The target here is an RCK N-terminal domain-containing protein from Campylobacterales, possibly one domain of a longer chain.

Target sequence: MKIFGHPWIMSEKFYVVMSKEDILQTAPNSMITIGSIHQSSMRELAWYCQENGLRYSLEVKSMYEAIFANLMGCTFAICDSRLAQELMPIAQNYLFDMQVLVYTEEHNDTKMVESLAKIGVDGLIYREAFVVPSNL

Starting binder, a 63-residue minibinder: MTIEEALKRLLQRLAEAEEEDSEQVVYEAILEMMEEGFPQSDERKVFNAAMSVMREREEASSN

Folding the sequences together gives this model.
């Protein structure tokens, strides 16, 4: 199980983007993080990443967003634990290439980590993993 | 059902649907293909064709 943003574990950063300009400011091979594809602007960013061979993650809030995210070819879907419980049986049964990360705020919740490992999520991601682009 | 039949059925449903229902129409079609055991490469082809149609409709509506 992968862990991103935990203070005891080195992990890559997830760069939150709202525009193509934000993407262009990221270093090569950065993990680009895009919001809900219900918004056409977010879908356009995901397509831009796909067309240019960029790695990207999508925030997903429903089963249909997760299924679409897998078909669009994102690397990680980022969701809450409630959706992950519903999503993981489907992702495992249909052999999704996309990996599922559960967003969590509590670094020391061993019971939650155990329960998520049992349902087979691909990883956990904490708030500290995210980087929001800003003017330097 | 073949991938060509799946695509035709989806595009007909999409043409009849209101723009706000388009995502649900695509979702249901993809679920049907998954349940029938289509490989993900076929699902992706149908999905990409449907998304292209939705993209064109959004452009026409915005003009």
């Amino acid at each position: 199980m992968k862990i991103f943003g935990h203070p005891w574990i080195m992990s890559e950063k997830f760069y939150v983007v709202m525009s193509k300009e934000d993407i262009l400011q990221t270093a090569p091979n950065s993990m680009i993080t895009i919001g809900s594809i219900h918004q056409s602007s977010m879908r356009e960013l995901a397509w831009y990443c796909q067309e240019n061979g960029l790695r990207y993650s999508l925030e997903v809030k429903s089963m249909y967003e997760a299924i679409f995210a897998n078909l669009m070819g994102c690397t990680f879907a980022i969701c809450d634990s409630r959706l992950a419980q519903e999503l993981m049986p489907i992702a495992q049964n249909y052999l999704f290439d996309m990996q599922v990360l559960v967003y969590t705020e509590e670094h020391n919740d061993t019971k939650m980590v155990e329960s998520l490992a049992k349902i087979g999520v691909d990883g956990l991601i904490y708030r500290e993993a995210f980087v929001v682009p800003s003017n330097l | 059902m073949t991938i060509e039949e799946a695509l035709k059925r989806l595009l007909q449903r999409l043409a009849e649907a209101e723009e706000e229902d388009s995502e649900q129409v695509v979702y249901e079609a993809i679920l049907e293909m998954m349940e029938e055991g289509f490989p993900q490469s076929d699902e992706r082809k149908v999905f990409n064709a449907a998304m292209s149609v939705m993209r064109e409709r959004e452009e026409a509506s915005s003009n």

Everything below about structure or binding is computed from modelled complexes, and none of it has been tested at the bench.

The first candidate puts methionine in place of Ile30 and methionine in place of Arg55. The predicted effect of this pair on binding, judged against the starting design, is neutral, so the start remains the baseline. Residue 30 is on the binder's second helix and touches the target's Leu71 either way. Arg55, on the third helix, pairs with the target's Glu44 and lies against its Trp47; methionine keeps contact with both but gives up the charge pairing. Added nonpolar contact may roughly offset that loss.

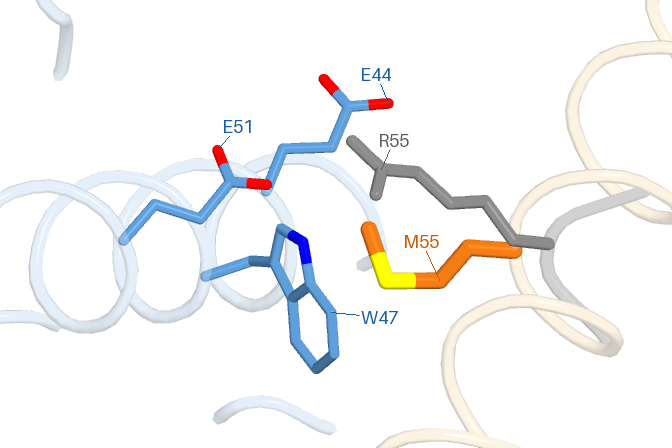
Close-up of methionine in place of the binder's Arg55, with the old side chain gray, the new one orange, and the target's Glu44, Trp47 and Glu51 blue. Only one of the repeated predictions is pictured each time, with dashes for its possible hydrogen bonds; some don't hold up in repeat predictions, and the text doesn't count them.

Next come methionine in place of Gln40 and valine in place of Glu43, both on the third helix. For the binder carrying this pair, association with the target is predicted to be favored over the baseline, and it becomes the new baseline. Gln40 hydrogen-bonds to the target's Asn70 and to the backbone of Tyr94 and Leu95; Met40 instead rests on Leu71 and Tyr94. Glu43 only grazes Leu71, while Val43 makes real contact with it. Nonpolar side chains probably suit this greasy surface better, though the pair doesn't show which one matters more.

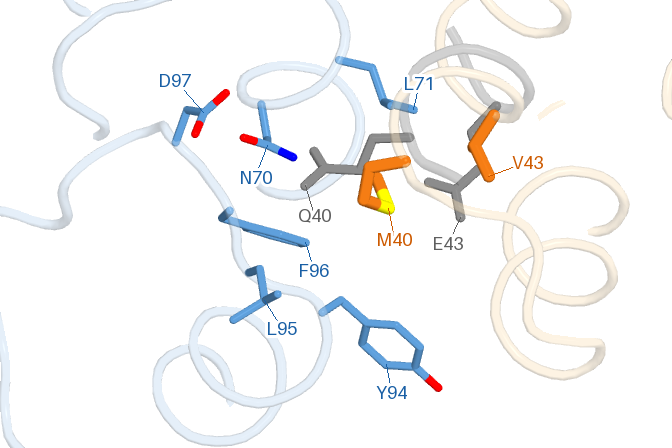
Close-up of methionine in place of the binder's Gln40 and valine in place of its Glu43, near the target's Asn70, Leu71, Tyr94, Leu95, Phe96 and Asp97.

Now phenylalanine in place of Tyr27, with isoleucine in place of Arg55. Regarding the target, this variant is predicted to be a far worse binder than the baseline, which stays put. In the baseline, Tyr27 on the second helix lies against the target's Tyr64, Ile67 and Phe68, and Arg55 contacts Trp47 while pairing with Glu51. With both changed, the model no longer settles on a dependable docked arrangement, so there are no new contacts to read. Isoleucine can't replace arginine's charge, which may contribute, but the two replacements can't be separated.

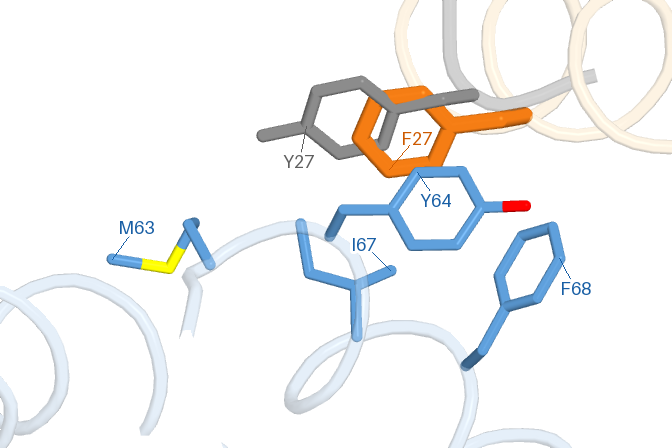
Close-up of phenylalanine in place of the binder's Tyr27, near the target's Met63, Tyr64, Ile67 and Phe68.

Phenylalanine in place of Met34 and tyrosine in place of Phe47: drop this one, as it's predicted to bind the target far worse, and the baseline is unchanged. Met34, on the second helix, touches the target's Tyr94 and Phe96. Phe47, on the third, sits among Phe68, Leu71 and Met72. Again the model finds no trustworthy placement. A likely factor is that tyrosine brings a polar hydroxyl into nonpolar surroundings, but the bulkier ring at 34 could be just as responsible.

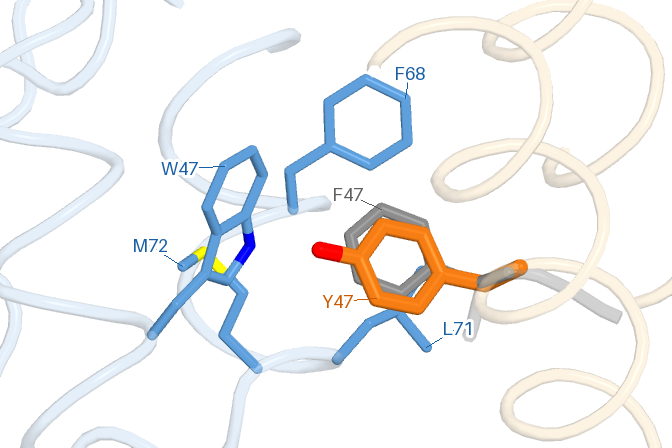
Close-up of tyrosine in place of the binder's Phe47, near the target's Trp47, Phe68, Leu71 and Met72.

The next candidate has lysine in place of Glu23 and threonine in place of Ile30. Its predicted effect on binding, against the baseline, is a reduction, so nothing carries forward. Glu23, on the second helix, has a salt bridge with the target's Arg43 and a hydrogen bond to Tyr64. Lys23 still touches Tyr64 but places positive charge near positive Arg43, a plausible source of trouble. Thr30 keeps the contact with Leu71, though it is smaller and more polar than isoleucine, so it may share the blame.

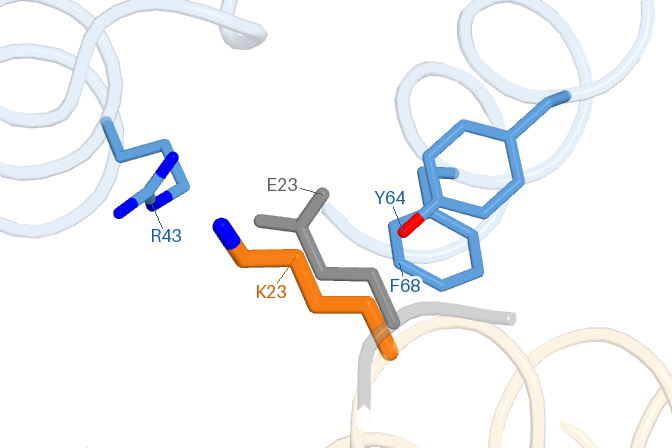
Close-up of lysine in place of the binder's Glu23, near the target's Arg43, Tyr64 and Phe68.

Then tyrosine in place of Leu31, plus methionine in place of Arg55. For the binder carrying both, association with the target is predicted to be disfavored relative to the baseline, which holds. Leu31, on the second helix, makes only marginal contact with the target's Ile67; Tyr31 contacts it more fully. Met55 touches Glu44 and Trp47 but can't keep arginine's salt bridge with Glu51. That lost charge pairing may outweigh the extra contact, although the pair leaves this open.

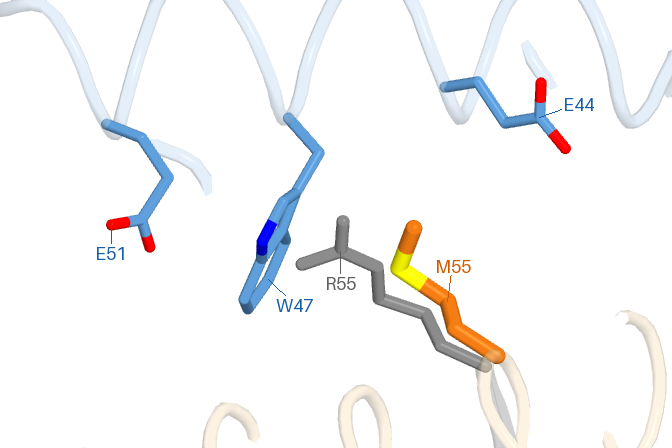
Close-up of methionine in place of the binder's Arg55, near the target's Glu44, Trp47 and Glu51.

A single replacement follows: aspartate in place of Glu23. Regarding the target, this variant is predicted to be a better binder than the baseline, and it takes over as the baseline. Asp23 keeps the salt bridge with the target's Arg43 and both the hydrogen bond and the packing with Tyr64. The contacts are the same kinds as before, so they don't explain the gain. The shorter acid may simply fit better here, but that's a guess.

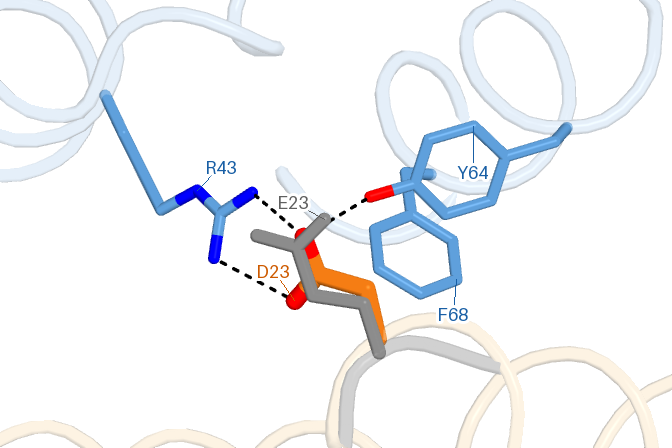
Close-up of aspartate in place of the binder's Glu23, near the target's Arg43, Tyr64 and Phe68.

Another single: methionine in place of Gln24, on the second helix. No gain, no loss in predicted binding, so the baseline stays. Neither side chain has a lasting contact with the target, which fits the flat result.

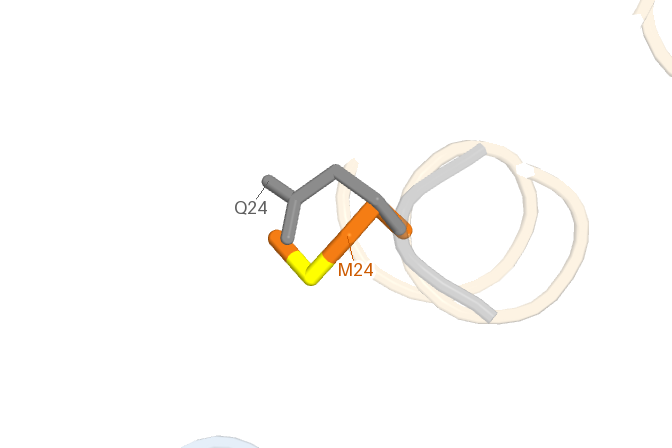
Close-up of methionine in place of the binder's Gln24, with no target residue close enough to be drawn.

Leucine in place of Glu19 and leucine in place of Asn48 come together next. The predicted effect on binding is neutral against the baseline, which is kept. Residue 19, on the second helix, doesn't engage the target in either form. Asn48, on the third, just brushes the target's Gln50 and Leu71, whereas Leu48 packs against Trp47. Elsewhere, the binder's Arg44 loses a hydrogen bond to the backbone of the target's Asn70, which may cancel the new nonpolar contact.

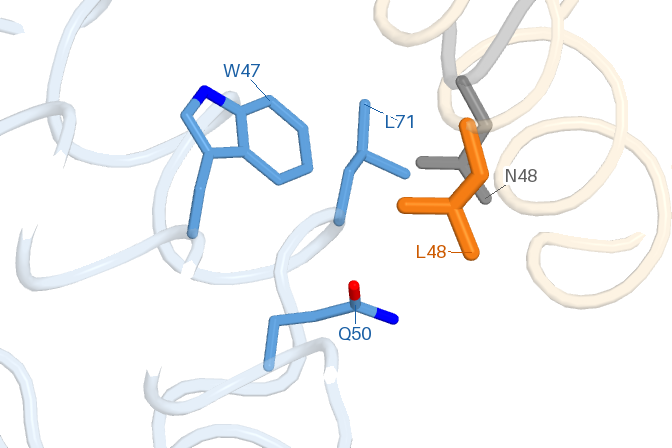
Close-up of leucine in place of the binder's Asn48, near the target's Trp47, Gln50 and Leu71.

Leucine in place of Asn48 returns, now with alanine in place of Ser62. For this binder, association with the target is predicted to be disfavored relative to the baseline, so it isn't adopted. Leu48 again reaches the target's Trp47, and residue 62, late in the third helix, has no steady contact before or after. But Val26 and Tyr27 both lose their contact with Phe68, and Arg44 loses its hydrogen bond to the backbone of Asn70. Those losses may explain the drop; why they accompany this pair isn't clear.

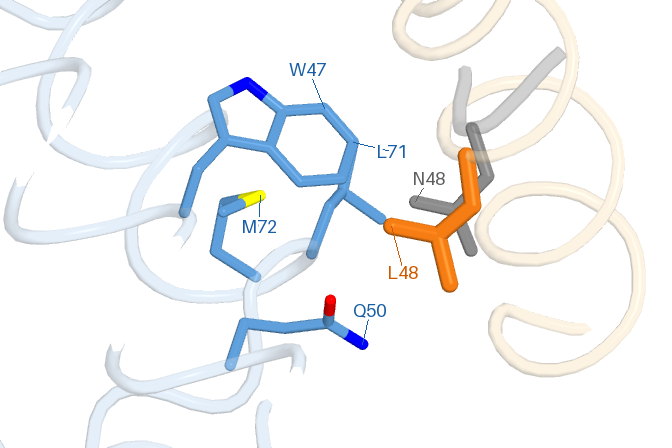
Close-up of leucine in place of the binder's Asn48, near the target's Trp47, Gln50, Leu71 and Met72.

Serine in place of Met34 and phenylalanine in place of Met40 make up the next candidate. Regarding the target, it is predicted to be a far worse binder than the baseline, which survives. Met34 covers the target's Tyr94 and Phe96, and Met40 covers Leu71 and Tyr94. After the change, no reliable docked arrangement emerges. Serine is small and polar, so it probably can't fill methionine's role, but Phe40 may also be at fault.

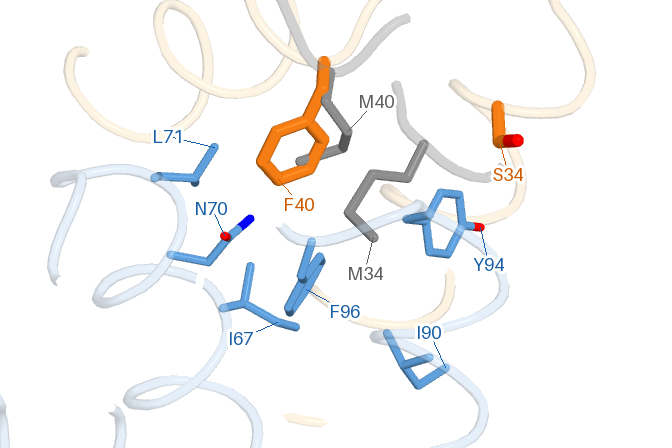
Close-up of phenylalanine in place of the binder's Met40 and serine in place of its Met34, near the target's Ile67, Asn70, Leu71, Ile90, Tyr94 and Phe96.

Methionine in place of Gln24 comes back, joined by valine in place of Met54. This one's a keeper: it's predicted to bind the target better and becomes the baseline. Neither new side chain has a steady target contact, and Met54, on the third helix, only skimmed Arg43. What does change is nearby: Met40 gains contact with the target's Phe96, and Met51 with Phe68. The replaced positions don't directly explain the gain. The first replacement was neutral alone, but valine at 54 hasn't been isolated.

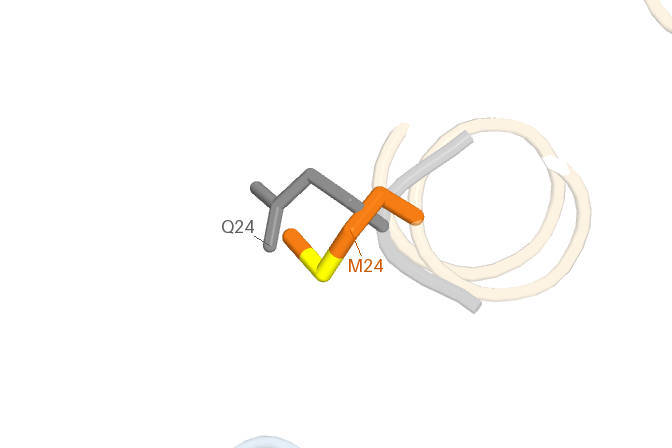
Close-up of methionine in place of the binder's Gln24, with no target residue close enough to be drawn.

Now isoleucine in place of Val43 with leucine in place of Asn48. The predicted effect on binding, against the baseline, is an improvement, and both replacements carry forward. Ile43 keeps valine's contact with the target's Leu71, and Leu48 swaps a glancing touch for packing on Trp47. Met34 loses Phe96. More nonpolar bulk on the third helix may account for the gain, but the credit belongs to the pair, given leucine 48's earlier showings.

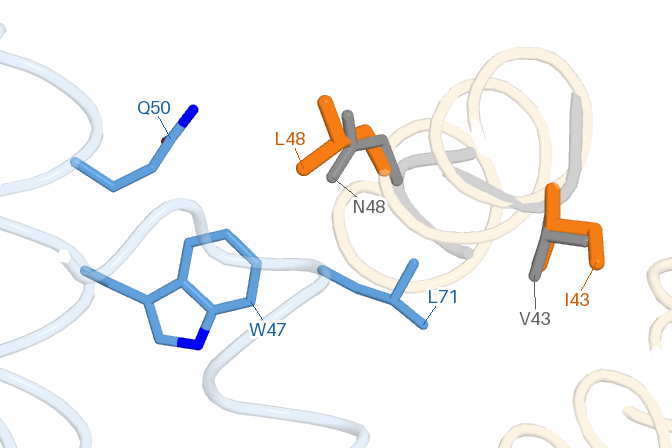
Close-up of leucine in place of the binder's Asn48 and isoleucine in place of its Val43, near the target's Trp47, Gln50 and Leu71.

Alanine in place of Glu59 is tried alone. For the binder carrying it, association with the target is predicted to be on par with the baseline, which is retained. Residue 59, on the third helix, has no steady contact as glutamate or alanine, so losing its charge costs nothing visible.

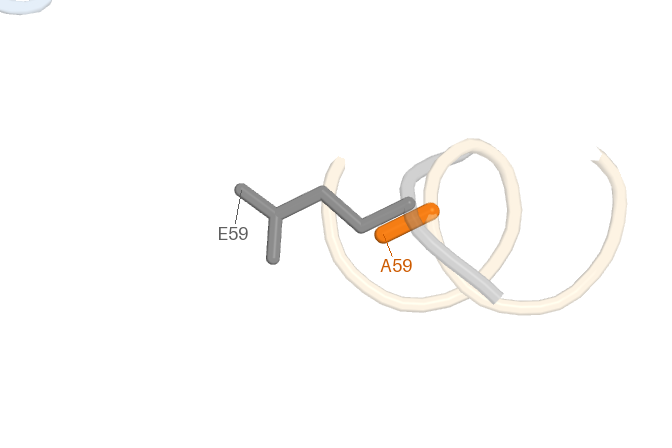
Close-up of alanine in place of the binder's Glu59, with no target residue close enough to be drawn.

Tyrosine in place of Leu31 now joins tyrosine in place of Phe47. Regarding the target, this variant is predicted to be a far worse binder than the baseline, which stands. Tyr31 barely reaches the target's Ile90. Tyr47 keeps Phe68, Leu71 and Met72 but loses Trp47. Asp23's hydrogen bond to Tyr64, Ile43's contact with Leu71 and Met51's with Phe68 also go, while Met34 regains Phe96. The added hydroxyl at 47 may be unwelcome among nonpolar neighbors, though the pair doesn't prove it.

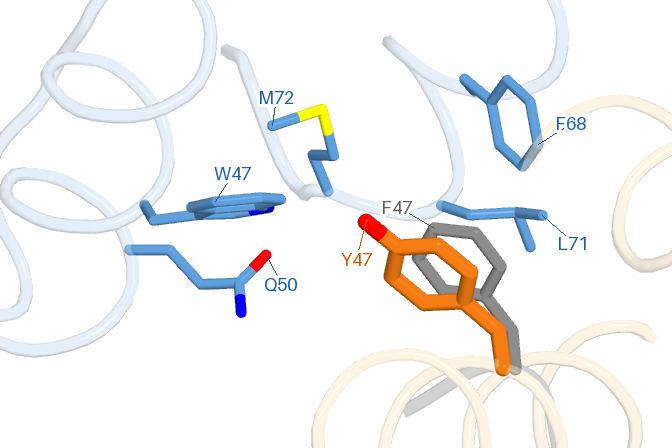
Close-up of tyrosine in place of the binder's Phe47, near the target's Trp47, Gln50, Phe68, Leu71 and Met72.

Last, glycine in place of Ser22, on the second helix. No gain, no loss in predicted binding, and the baseline doesn't move. Neither residue has a steady target contact, consistent with that outcome.

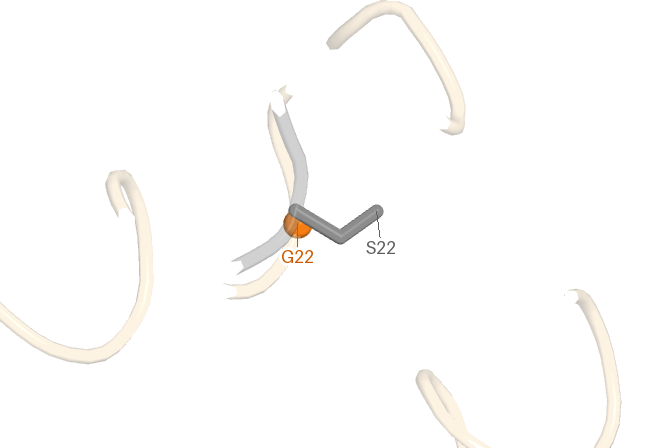
Close-up of glycine in place of the binder's Ser22, with no target residue close enough to be drawn.

The overall best is therefore the candidate that brought in Ile43 and Leu48, on top of Asp23, Met24, Met40 and Val54. It is predicted to bind far better than the start.

Final binder: MTIEEALKRLLQRLAEAEEEDSDMVVYEAILEMMEEGFPMSDIRKVFLAAMSVVREREEASSN

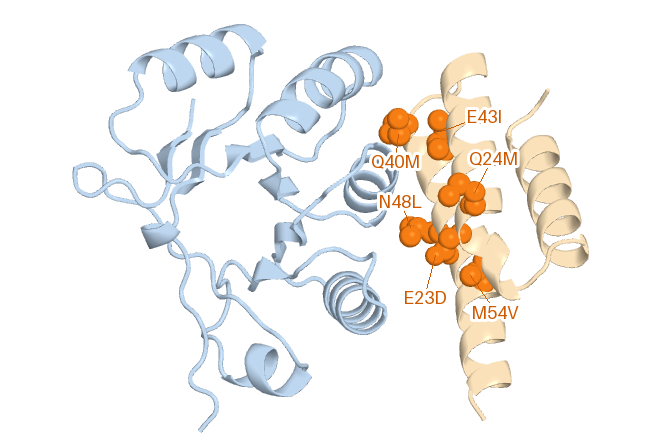
The whole final complex, with the target pale blue, the binder pale orange, and the side chains that differ from the start shown as orange spheres.

So what does this target want? The predictions favor two binder helices presenting a mostly nonpolar face to the target's Ile67, Phe68, Leu71, Tyr94 and Phe96, with Trp47 alongside. On the second helix, Val26, Tyr27, Ile30 and Met34 supply that face; on the third, Met40, Ile43, Phe47, Leu48 and Met51 do. I'd keep Tyr27, Met34 and Phe47 as they are, since every pair altering them fared far worse, though none was tested alone. Leucine at 48 is context-dependent: neutral, worse, then better, depending on its partner and background.

Charge matters at the rim. Position 23 wants an acid facing the target's Arg43, with aspartate favored over glutamate; avoid lysine there. Keep Arg55 near Glu51 and Trp47, as its replacements never helped, and keep Arg44 for its hydrogen bond to Leu71's backbone. Positions 22, 24 and 59 look tolerant, so they're poor places to seek affinity by direct contact.